Target: DUF3368 domain-containing protein, from Bacteria.

Target sequence: MHDRTPYIIFDNCVLSNFSTADSLDIVKKFYAGSAHVTSFVVAENIKGILKGHDGLLKVRDAIKAGWIKEIPLDTTEEKTLFETLSISLGFGEASSIAIAKTRGFVFACDDKIARKEAAFLGVKLTGTVGILIKAIKKEIIDSKEADSILNRMIANGFYSPVNSLSQFLSPR

Starting minibinder sequence: MYVFQYKAYDKDLKITVIIIIVIKKIGNKKIVQVLYYSLDDGSGKISKKMQEKLQRLVEENKKKVK

Predicted starting complex, target first:
Amino acid sequence: MHDRTPYIIFDNCVLSNFSTADSLDIVKKFYAGSAHVTSFVVAENIKGILKGHDGLLKVRDAIKAGWIKEIPLDTTEEKTLFETLSISLGFGEASSIAIAKTRGFVFACDDKIARKEAAFLGVKLTGTVGILIKAIKKEIIDSKEADSILNRMIANGFYSPVNSLSQFLSPR
Amino acid sequence: MYVFQYKAYDKDLKITVIIIIVIKKIGNKKIVQVLYYSLDDGSGKISKKMQEKLQRLVEENKKKVK
């Protein structure tokens, strides 16, 4: 448990991006054993699968297999913070930020409003693009692969802040 | 706002169901959202007996909210 990777909690949309782009293995390589989702995010995943979003099946399988761990809200502090955040955020985002704040997890999220709320609370952030950049810098994928993955995510509905990752080239 | 979470076994479908009940009080009204899922079965279905259990849990938890 004393690995170099901090504990991380994922919004459903980040996992969905990687799953629909057939690149969830990138998340697994970096975060297996440290990746978490709240029970609300699990419920979102299952609801999406029931609506026919087959790209979410690999996320469900990851949770069922246990390398992404499901965790519930626990303490009074977490539940109180969840309630406050739920005024302006969905339950998945609110529950994820509440746990990230109280337990010191990194929050993986792309939503601008949720990221702003998390940052205000001092929660460390990453997201879809940040994980792709990490993958380029760790030489798991080159910039052409990363752009291909990003383009598949965009085609599946990811509202990306960038259209290309070429500025993050690894010279190898 | 009040969050209640239960783990229950659906004997008829032979699946474990996670149930989340969220109760929000606005004035004199209680607004209830029920979420449930199973990782054993992705169908999103529960038996009639489990539906009856959910209804009882909702009523029990509404009584816990002032």
């Amino acid at each position: 448990m004393h690995d170099r990777t901090p504990y991380i909690i994922f919004d459903n949309c980040v996992l969905s991006n990687f799953s629909t782009a057939d690149s969830l293995d990138i998340v697994k390589k970096f975060y297996a054993g440290s990746a978490h989702v709240t029970s609300f995010v699990v419920a979102e995943n299952i609801k999406g699968i029931l609506k026919g979003h087959d790209g979410l099946l690999k996320v469900r399988d990851a949770i069922k297999a246990g390398w992404i761990k499901e965790i519930p809200l626990d303490t009074t502090e977490e539940k109180t913070l969840f309630e406050t955040l739920s005024i302006s955020l969905g339950f998945g985002e609110a529950s994820s930020i509440a746990i990230a704040k109280t337990r010191g997890f990194v929050f993986a999220c792309d939503d601008k409003i949720a990221r702003k709320e998390a940052a205000f609370l001092g929660v460390k952030l990453t997201g879809t693009v940040g994980i792709l950049i990490k993958a380029i810098k760790k030489e798991i994928i080159d910039s052409k692969e990363a752009d291909s993955i990003l383009n598949r995510m965009i085609a599946n509905g990811f509202y990306s802040p960038v259209n290309s990752l070429s500025q993050f080239l690894s010279p190898r | 706002m009040y969050v209640f979470q239960y783990k229950a076994y659906d004997k008829d479908l032979k699946i474990t169901v996670i149930i989340i009940i969220v109760i929000k009080k606005i004035g004199n009204k209680k607004i209830v959202q029920v979420l449930y899922y199973s990782l054993d079965d992705g169908s999103g279905k529960i038996s009639k007996k489990m539906q009856e259990k959910l209804q009882r849990l909702v009523e029990e938890n509404k009584k816990k909210v002032k």

All structures and effects on binding described here are computed predictions, presumably reasonable but not measured.

## Round 1: Val22 to Leu

Mutating binder Val22 to Leu, in the second strand, was expected to enhance affinity over the starting design. Both side chains lay against target Phe40 and Phe91. Since the partners were the same, the longer leucine probably filled the space beside these aromatic rings more snugly. This variant became the working design.

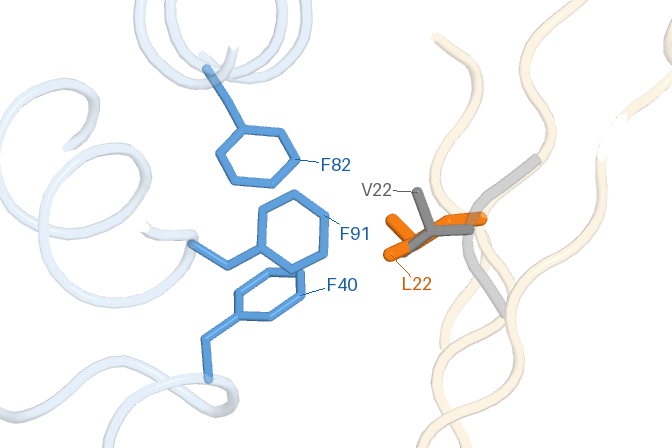
Binder Val22 to Leu, with the old side chain in gray, the new one in orange, and target Phe40, Phe82 and Phe91 in blue. Dashes in these pictures mark polar contacts in a single prediction; the text follows the consensus of the predictions, so the two can differ.

## Round 2: Gly42 to Val

With the mutation of binder Gly42 to Val, in a loop, predicted affinity rose. Glycine had only grazed target Leu50 and Arg60, whereas valine rested against target Ile46, Ile49 and Arg60. Nearby, binder Leu39 gained contact with target Val42 and a backbone hydrogen bond to target Arg60. A small branched side chain plausibly covered this largely nonpolar patch while steadying a flexible loop. The mutation was carried forward.

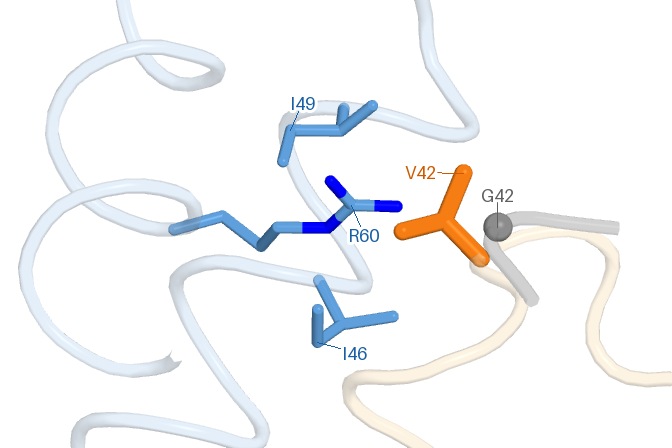
Binder Gly42 to Val, with target Ile46, Ile49 and Arg60.

## Round 3: Val42 to Trp

At the same loop position, binder Val42 to Trp was expected to reduce affinity greatly. Tryptophan kept valine's partners and also reached target Val42, Ile63 and Lys64. Elsewhere, binder Met1 traded its packing against target Phe82 and Glu83 for Phe91, binder Leu22 picked up target Phe82, and binder Tyr37 no longer pressed against target Glu70. The bulky indole may have made its new contacts by shifting the rest of the binder. Valine was retained.

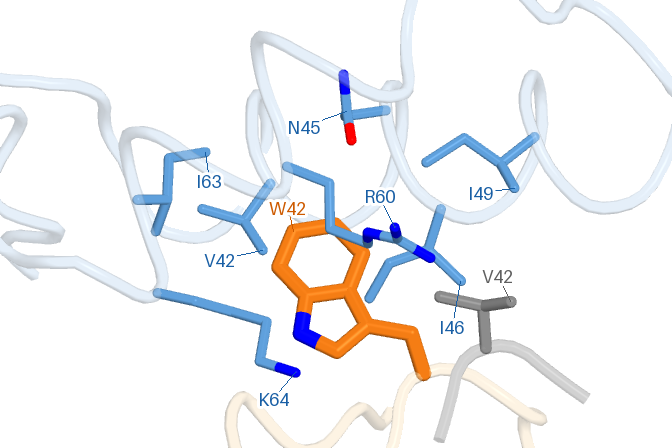
Binder Val42 to Trp, with target Val42, Asn45, Ile46, Ile49, Arg60, Ile63 and Lys64.

## Round 4: Positions 1, 35 and 37

Binder Met1 to Val, at the N terminus, was combined with Leu35 to Val and Tyr37 to Lys in the third strand. Predicted affinity fell sharply, and the set was dropped. The variant could not be placed reliably on the target, so its contacts were unknown. In the working design, Met1 had met target Phe82 and Glu83, and Leu35 had met target Phe40. Tyr37 had hydrogen bonded to target Ser39 and Glu70 while covering target Val42, Ala43 and Ile46. Losing that ring was a plausible cause, but the mutations were not separated.

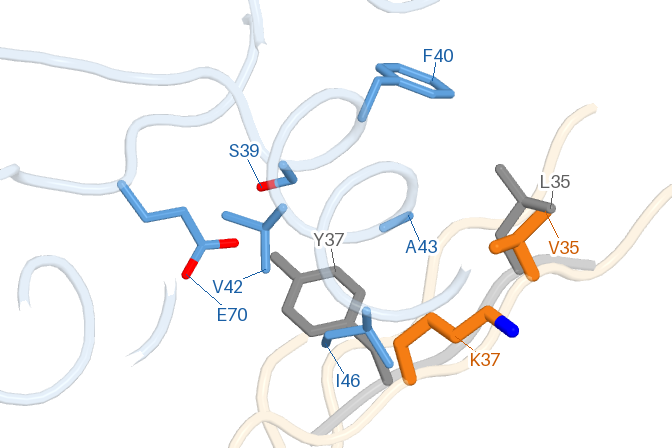
Binder Tyr37 to Lys and Leu35 to Val, with target Ser39, Phe40, Val42, Ala43, Ile46 and Glu70.

## Round 5: Ser43 to Ile

The binder loop mutation Ser43 to Ile lowered predicted affinity and was not kept. Like serine, isoleucine only brushed target Leu50. Binder Val42 gained contact with that leucine, while binder Met1 lost target Phe82. The added hydrophobic bulk apparently found little to cover at this edge of the interface.

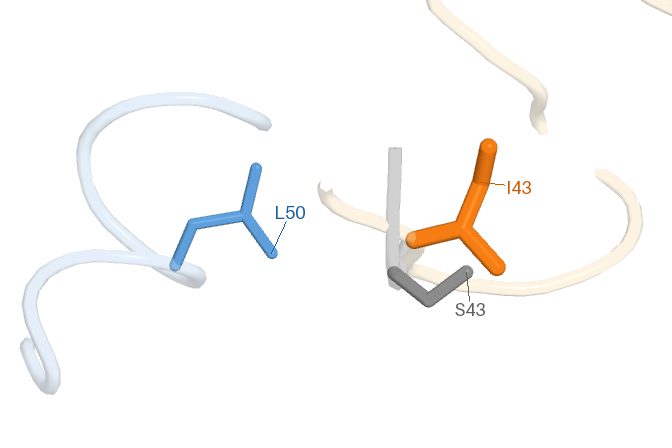
Binder Ser43 to Ile, with target Leu50.

## Round 6: Positions 5, 22 and 33

Together, binder Gln5 to Lys, Leu22 to Tyr and Gln33 to Met, in the first, second and third strands, were expected to reduce affinity substantially. Lys5 replaced a hydrogen bond to target Ser39 with a salt bridge to target Glu70. Tyr22 kept target Phe40 but lost Phe91, which Met33 engaged more fully than glutamine had. Binder Leu39 gained target Lys64, but binder Val3 lost target Phe82, and binder Tyr37 lost its packing against target Ser39 and Glu70. The new salt bridge may have disturbed Tyr37, although no single mutation could be blamed. None was kept.

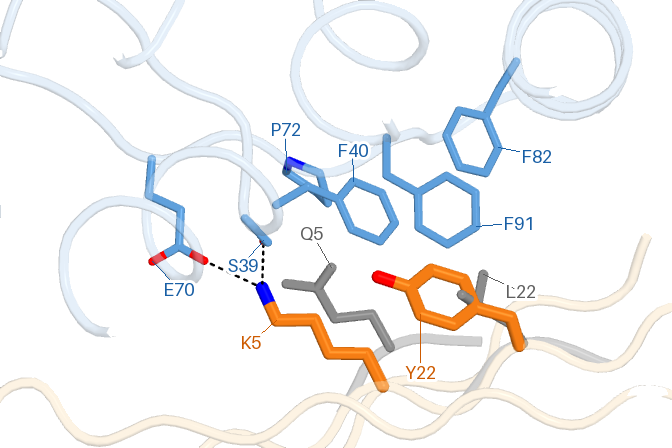
Binder Leu22 to Tyr and Gln5 to Lys, with target Ser39, Phe40, Glu70, Pro72, Phe82 and Phe91.

## Round 7: Positions 39, 40 and 43

When the binder loop received Leu39 to Phe, Asp40 to Glu and Ser43 to Ala, predicted affinity fell steeply. Phe39 touched target Val42, Ile46, Arg60 and Ile63 but lacked the backbone hydrogen bond to Arg60. Glu40 lost aspartate's faint contacts with target Arg60 and Lys64, and Ala43 still only skimmed target Leu50. Binder Val42 came away from target Ile46 and Ile49, and binder Tyr37 lost packing with target Glu70. The phenyl ring may have crowded out the valine, though it was not tested alone. The working design was unchanged.

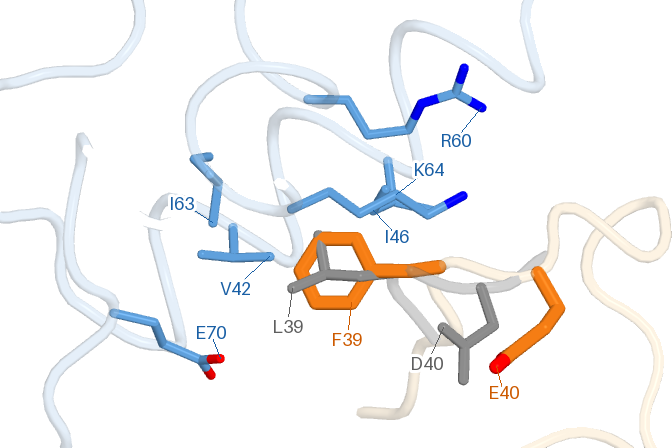
Binder Leu39 to Phe and Asp40 to Glu, with target Val42, Ile46, Arg60, Ile63, Lys64 and Glu70.

## Round 8: Positions 1, 5 and 42

This round joined binder Met1 to Arg, Gln5 to Val and Val42 to Ile. The combination was expected to reduce affinity markedly and was set aside. Arg1 stayed against target Glu83 but lost the backbone hydrogen bond to it, along with the contact to target Phe82, which binder Leu22 picked up. Val5 could not form glutamine's hydrogen bond to target Ser39. In the loop, Ile42 held target Ile49 but not Ile46 or Arg60. With losses at every mutated site, the share of each was unclear.

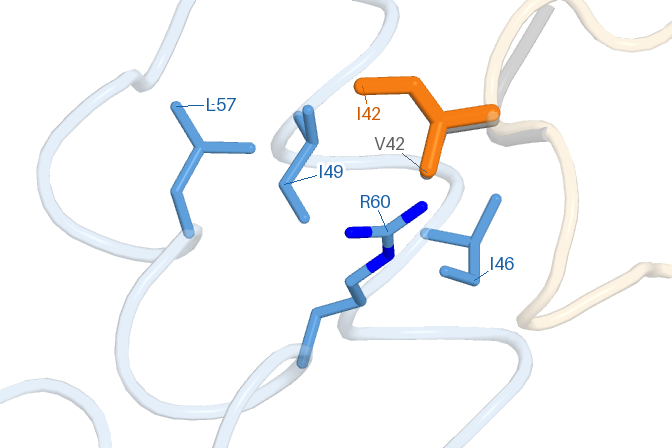
Binder Val42 to Ile, with target Ile46, Ile49, Leu57 and Arg60.

## Round 9: Positions 5, 18 and 59

Binder Gln5 to Met and Ile18 to Thr, in the strands, together with Glu59 to Lys in the helix, left predicted affinity about the same. Met5 gave up the hydrogen bond to target Ser39 and leaned on target Pro72, possibly an even exchange. Binder position 18 remained at the fringe near target Glu70, and position 59 had no lasting target contact with either charge. The mutations were not carried forward.

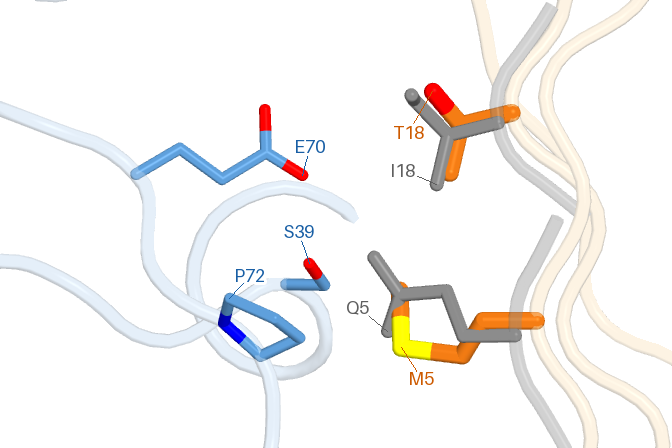
Binder Gln5 to Met and Ile18 to Thr, with target Ser39, Glu70 and Pro72.

## Round 10: Leu22 to Lys

Changing binder Leu22 to Lys in the second strand caused a large fall in predicted affinity. Lysine lay along target Phe82 and Phe91 but lost Phe40. Placing a charge among aromatic rings was probably costly, and a new salt bridge between binder Asp40 and target Lys64 did not make up the difference. Leucine stayed.

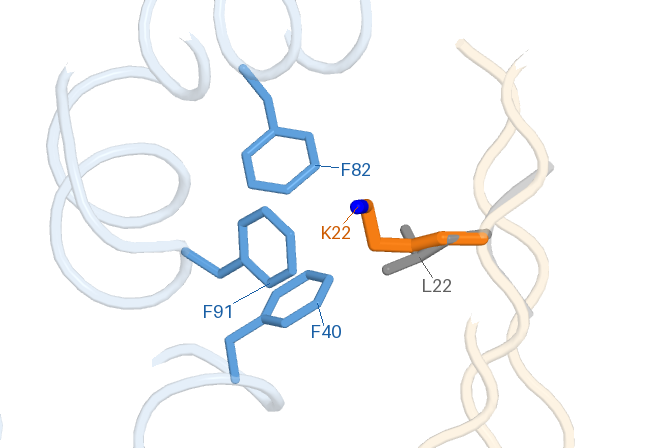
Binder Leu22 to Lys, with target Phe40, Phe82 and Phe91.

## Round 11: Leu39 to Lys

In the binder loop, Leu39 to Lys was expected to reduce affinity greatly and was discarded. Leucine had nestled against target Val42 and Ile63, with a backbone hydrogen bond to target Arg60. Lysine exchanged these for a salt bridge with target Glu70, while binder Met1 gained target Phe91. The ion pair seemed a poor substitute for buried nonpolar surface.

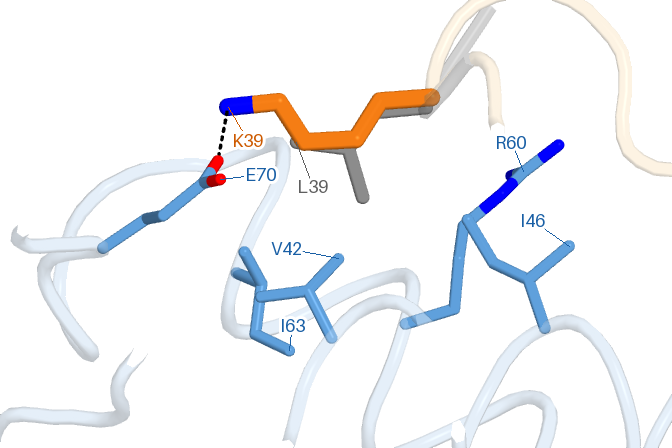
Binder Leu39 to Lys, with target Val42, Ile46, Arg60, Ile63 and Glu70.

## Round 12: Leu39 to Glu

Binder Leu39 to Glu put the opposite charge at the same position, and predicted affinity fell sharply. No dependable arrangement of the complex emerged, so glutamate's contacts could not be read. Taken with the lysine result, this suggested that the patch at target Val42 and Ile63 disfavored a charge of either sign. The working design kept Leu39.

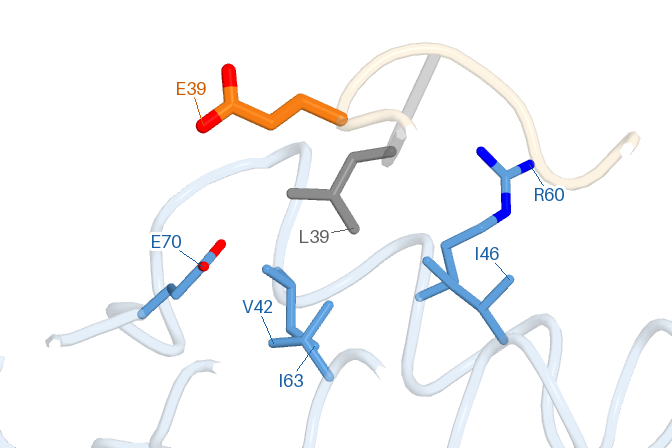
Binder Leu39 to Glu, with target Val42, Ile46, Arg60, Ile63 and Glu70.

## Round 13: Asp40 to Thr

The neighboring loop mutation, binder Asp40 to Thr, was expected to reduce affinity. Aspartate had lightly touched target Arg60 and Lys64, and threonine grazed only Lys64. Binder Leu39 also lost target Val42, and binder Val42 lost target Arg60. The negative charge may have helped position the loop beside these basic residues, even without close contact. Aspartate was retained.

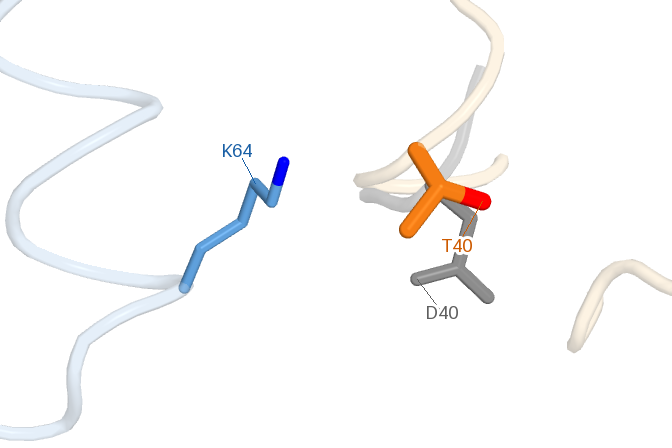
Binder Asp40 to Thr, with target Lys64.

## Round 14: Leu22 to Arg

With binder Leu22 to Arg in the second strand, predicted affinity fell. Arginine kept target Phe91 and formed a salt bridge with target Glu83, but it left target Phe40, and binder Met1 lost target Phe82. Pairing the charge might explain why the penalty was milder than for lysine, though neither replaced leucine's contact with Phe40. The mutation was dropped.

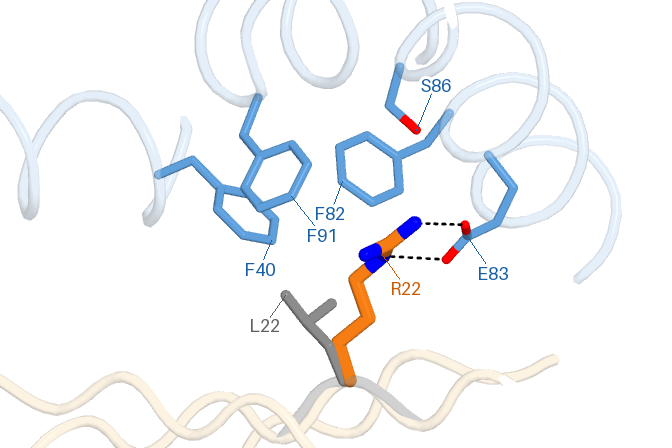
Binder Leu22 to Arg, with target Phe40, Phe82, Glu83, Ser86 and Phe91.

## Round 15: Positions 31, 35 and 54

Binder Ile31 to Phe and Leu35 to Ile, in the third strand, were combined with Leu54 to Ile in the helix. The set was expected to enhance affinity, and all of it entered the working design. Ile35 kept leucine's contact with target Phe40 and added target Phe91, and its beta-branched shape generally suits a strand. Positions 31 and 54 had no persistent target contact before or after. Ile35 offered the most visible explanation, but it was not isolated, and the others could have acted through the binder's fold.

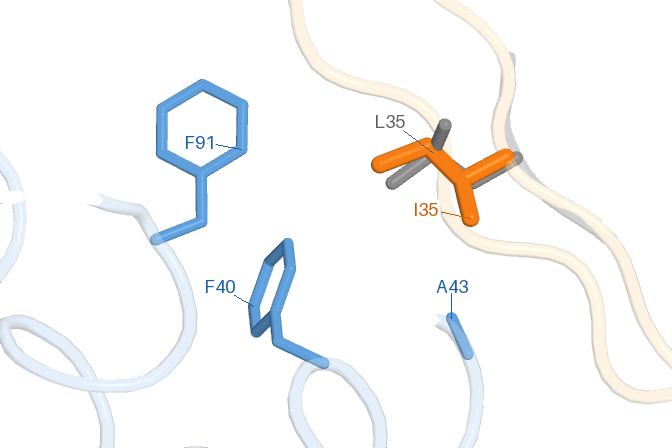
Binder Leu35 to Ile, with target Phe40, Ala43 and Phe91.

## Round 16: Met1 to Phe

At the binder's N terminus, Met1 to Phe lowered predicted affinity. Phenylalanine preserved the contact with target Phe82 and the backbone hydrogen bond to target Glu83, but its side chain left Glu83 for target Phe91. These similar contacts did not clearly explain the result, though flexible methionine may have followed the surface better than a rigid ring. Met1 was kept.

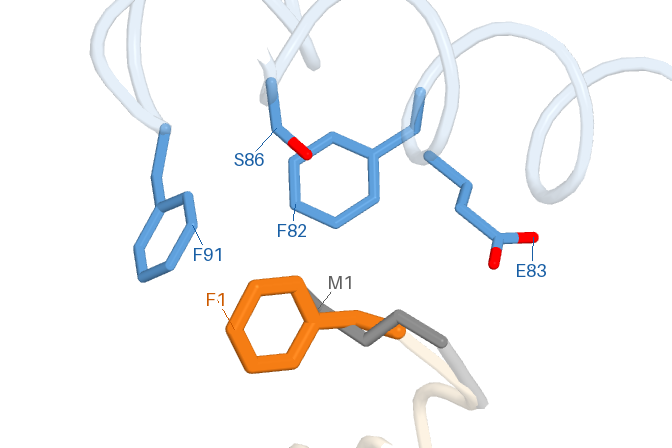
Binder Met1 to Phe, with target Phe82, Glu83, Ser86 and Phe91.

## Round 17: Positions 1, 5 and 37

Combining binder Met1 to Lys, Gln5 to Trp and Tyr37 to Lys was expected to reduce affinity severely. Lys1 lost methionine's hold on target Phe82 and Glu83. Trp5 still hydrogen bonded to target Ser39 and lay against it and target Pro72, and binder Leu39 gained target Lys64. Lys37 reached target Ala43 and Ile46 but lacked tyrosine's hydrogen bonds to target Ser39 and Glu70. The losses at positions 1 and 37 were the likelier causes, although they could not be told apart. The set was not adopted.

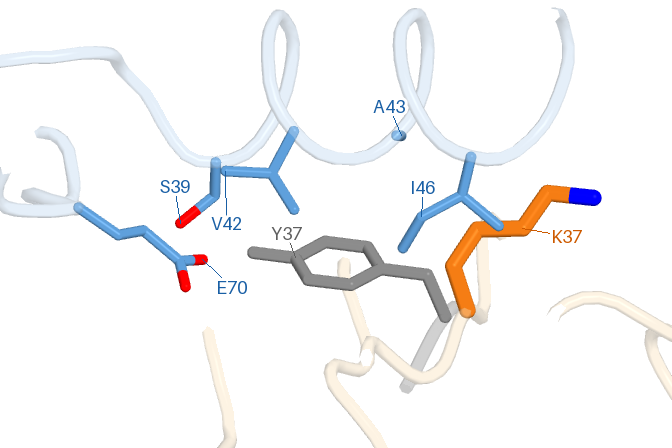
Binder Tyr37 to Lys, with target Ser39, Val42, Ala43, Ile46 and Glu70.

## Round 18: Lys53 to Leu

After the mutation of Lys53 to Leu in the binder's helix, predicted affinity was essentially unchanged. Neither side chain made a sustained contact with the target, consistent with a position outside the interface. Lysine was retained.

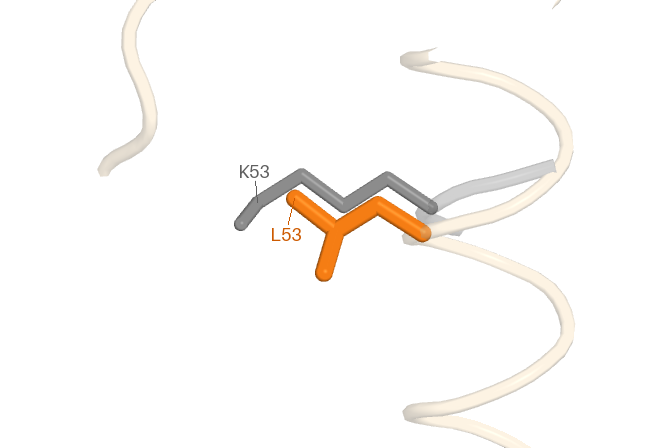
Binder Lys53 to Leu, with no target residue near enough to be drawn.

## Final design

The best design overall was that of round 15, with a predicted affinity far above the start and a confidently modelled interface. It carried Val22 to Leu, Ile31 to Phe, Leu35 to Ile, Gly42 to Val and Leu54 to Ile.

Final sequence: MYVFQYKAYDKDLKITVIIIILIKKIGNKKFVQVIYYSLDDVSGKISKKMQEKIQRLVEENKKKVK

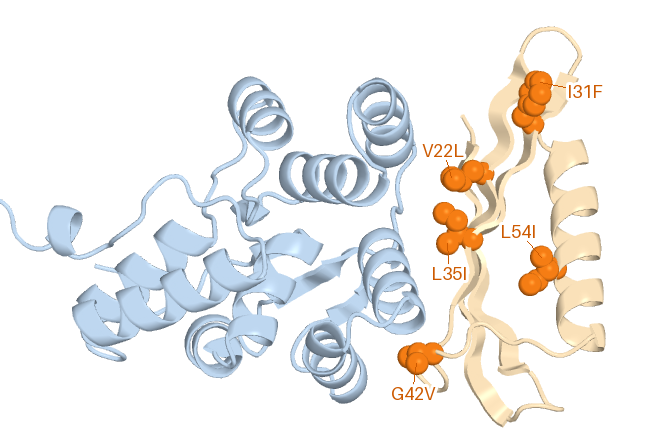
The final complex, with the target in pale blue, the binder in pale orange, and side chains that differ from the start as orange spheres.

## What the predictions favored

The predictions favored medium-sized, nonaromatic hydrophobic side chains on two target patches. At the aromatic patch, binder Leu22 and Ile35 covered target Phe40 and Phe91, while binder Met1 and Val3 met target Phe82. At the largely aliphatic patch, binder Leu39 lay against target Val42 and Ile63, and binder Val42 against target Ile46 and Ile49. Backbone hydrogen bonds tied Met1 to target Glu83 and Leu39 to target Arg60.

Binder Tyr37 supplied both a ring for packing and hydrogen bonds to target Ser39 and Glu70. It appeared worth preserving, although it was only replaced alongside other mutations. Aspartate was preferred to threonine at binder position 40, near target Arg60 and Lys64, whereas positions 5, 18, 53 and 59 tolerated some change.

The predictions disfavored positive charge at binder position 22 and either charge at 39, even where a salt bridge formed. They also disfavored phenylalanine at 1, tryptophan at 42 and isoleucine at 43. Side chains that fitted their patch and preserved the surrounding contacts generally fared better than those that simply reached more of the target.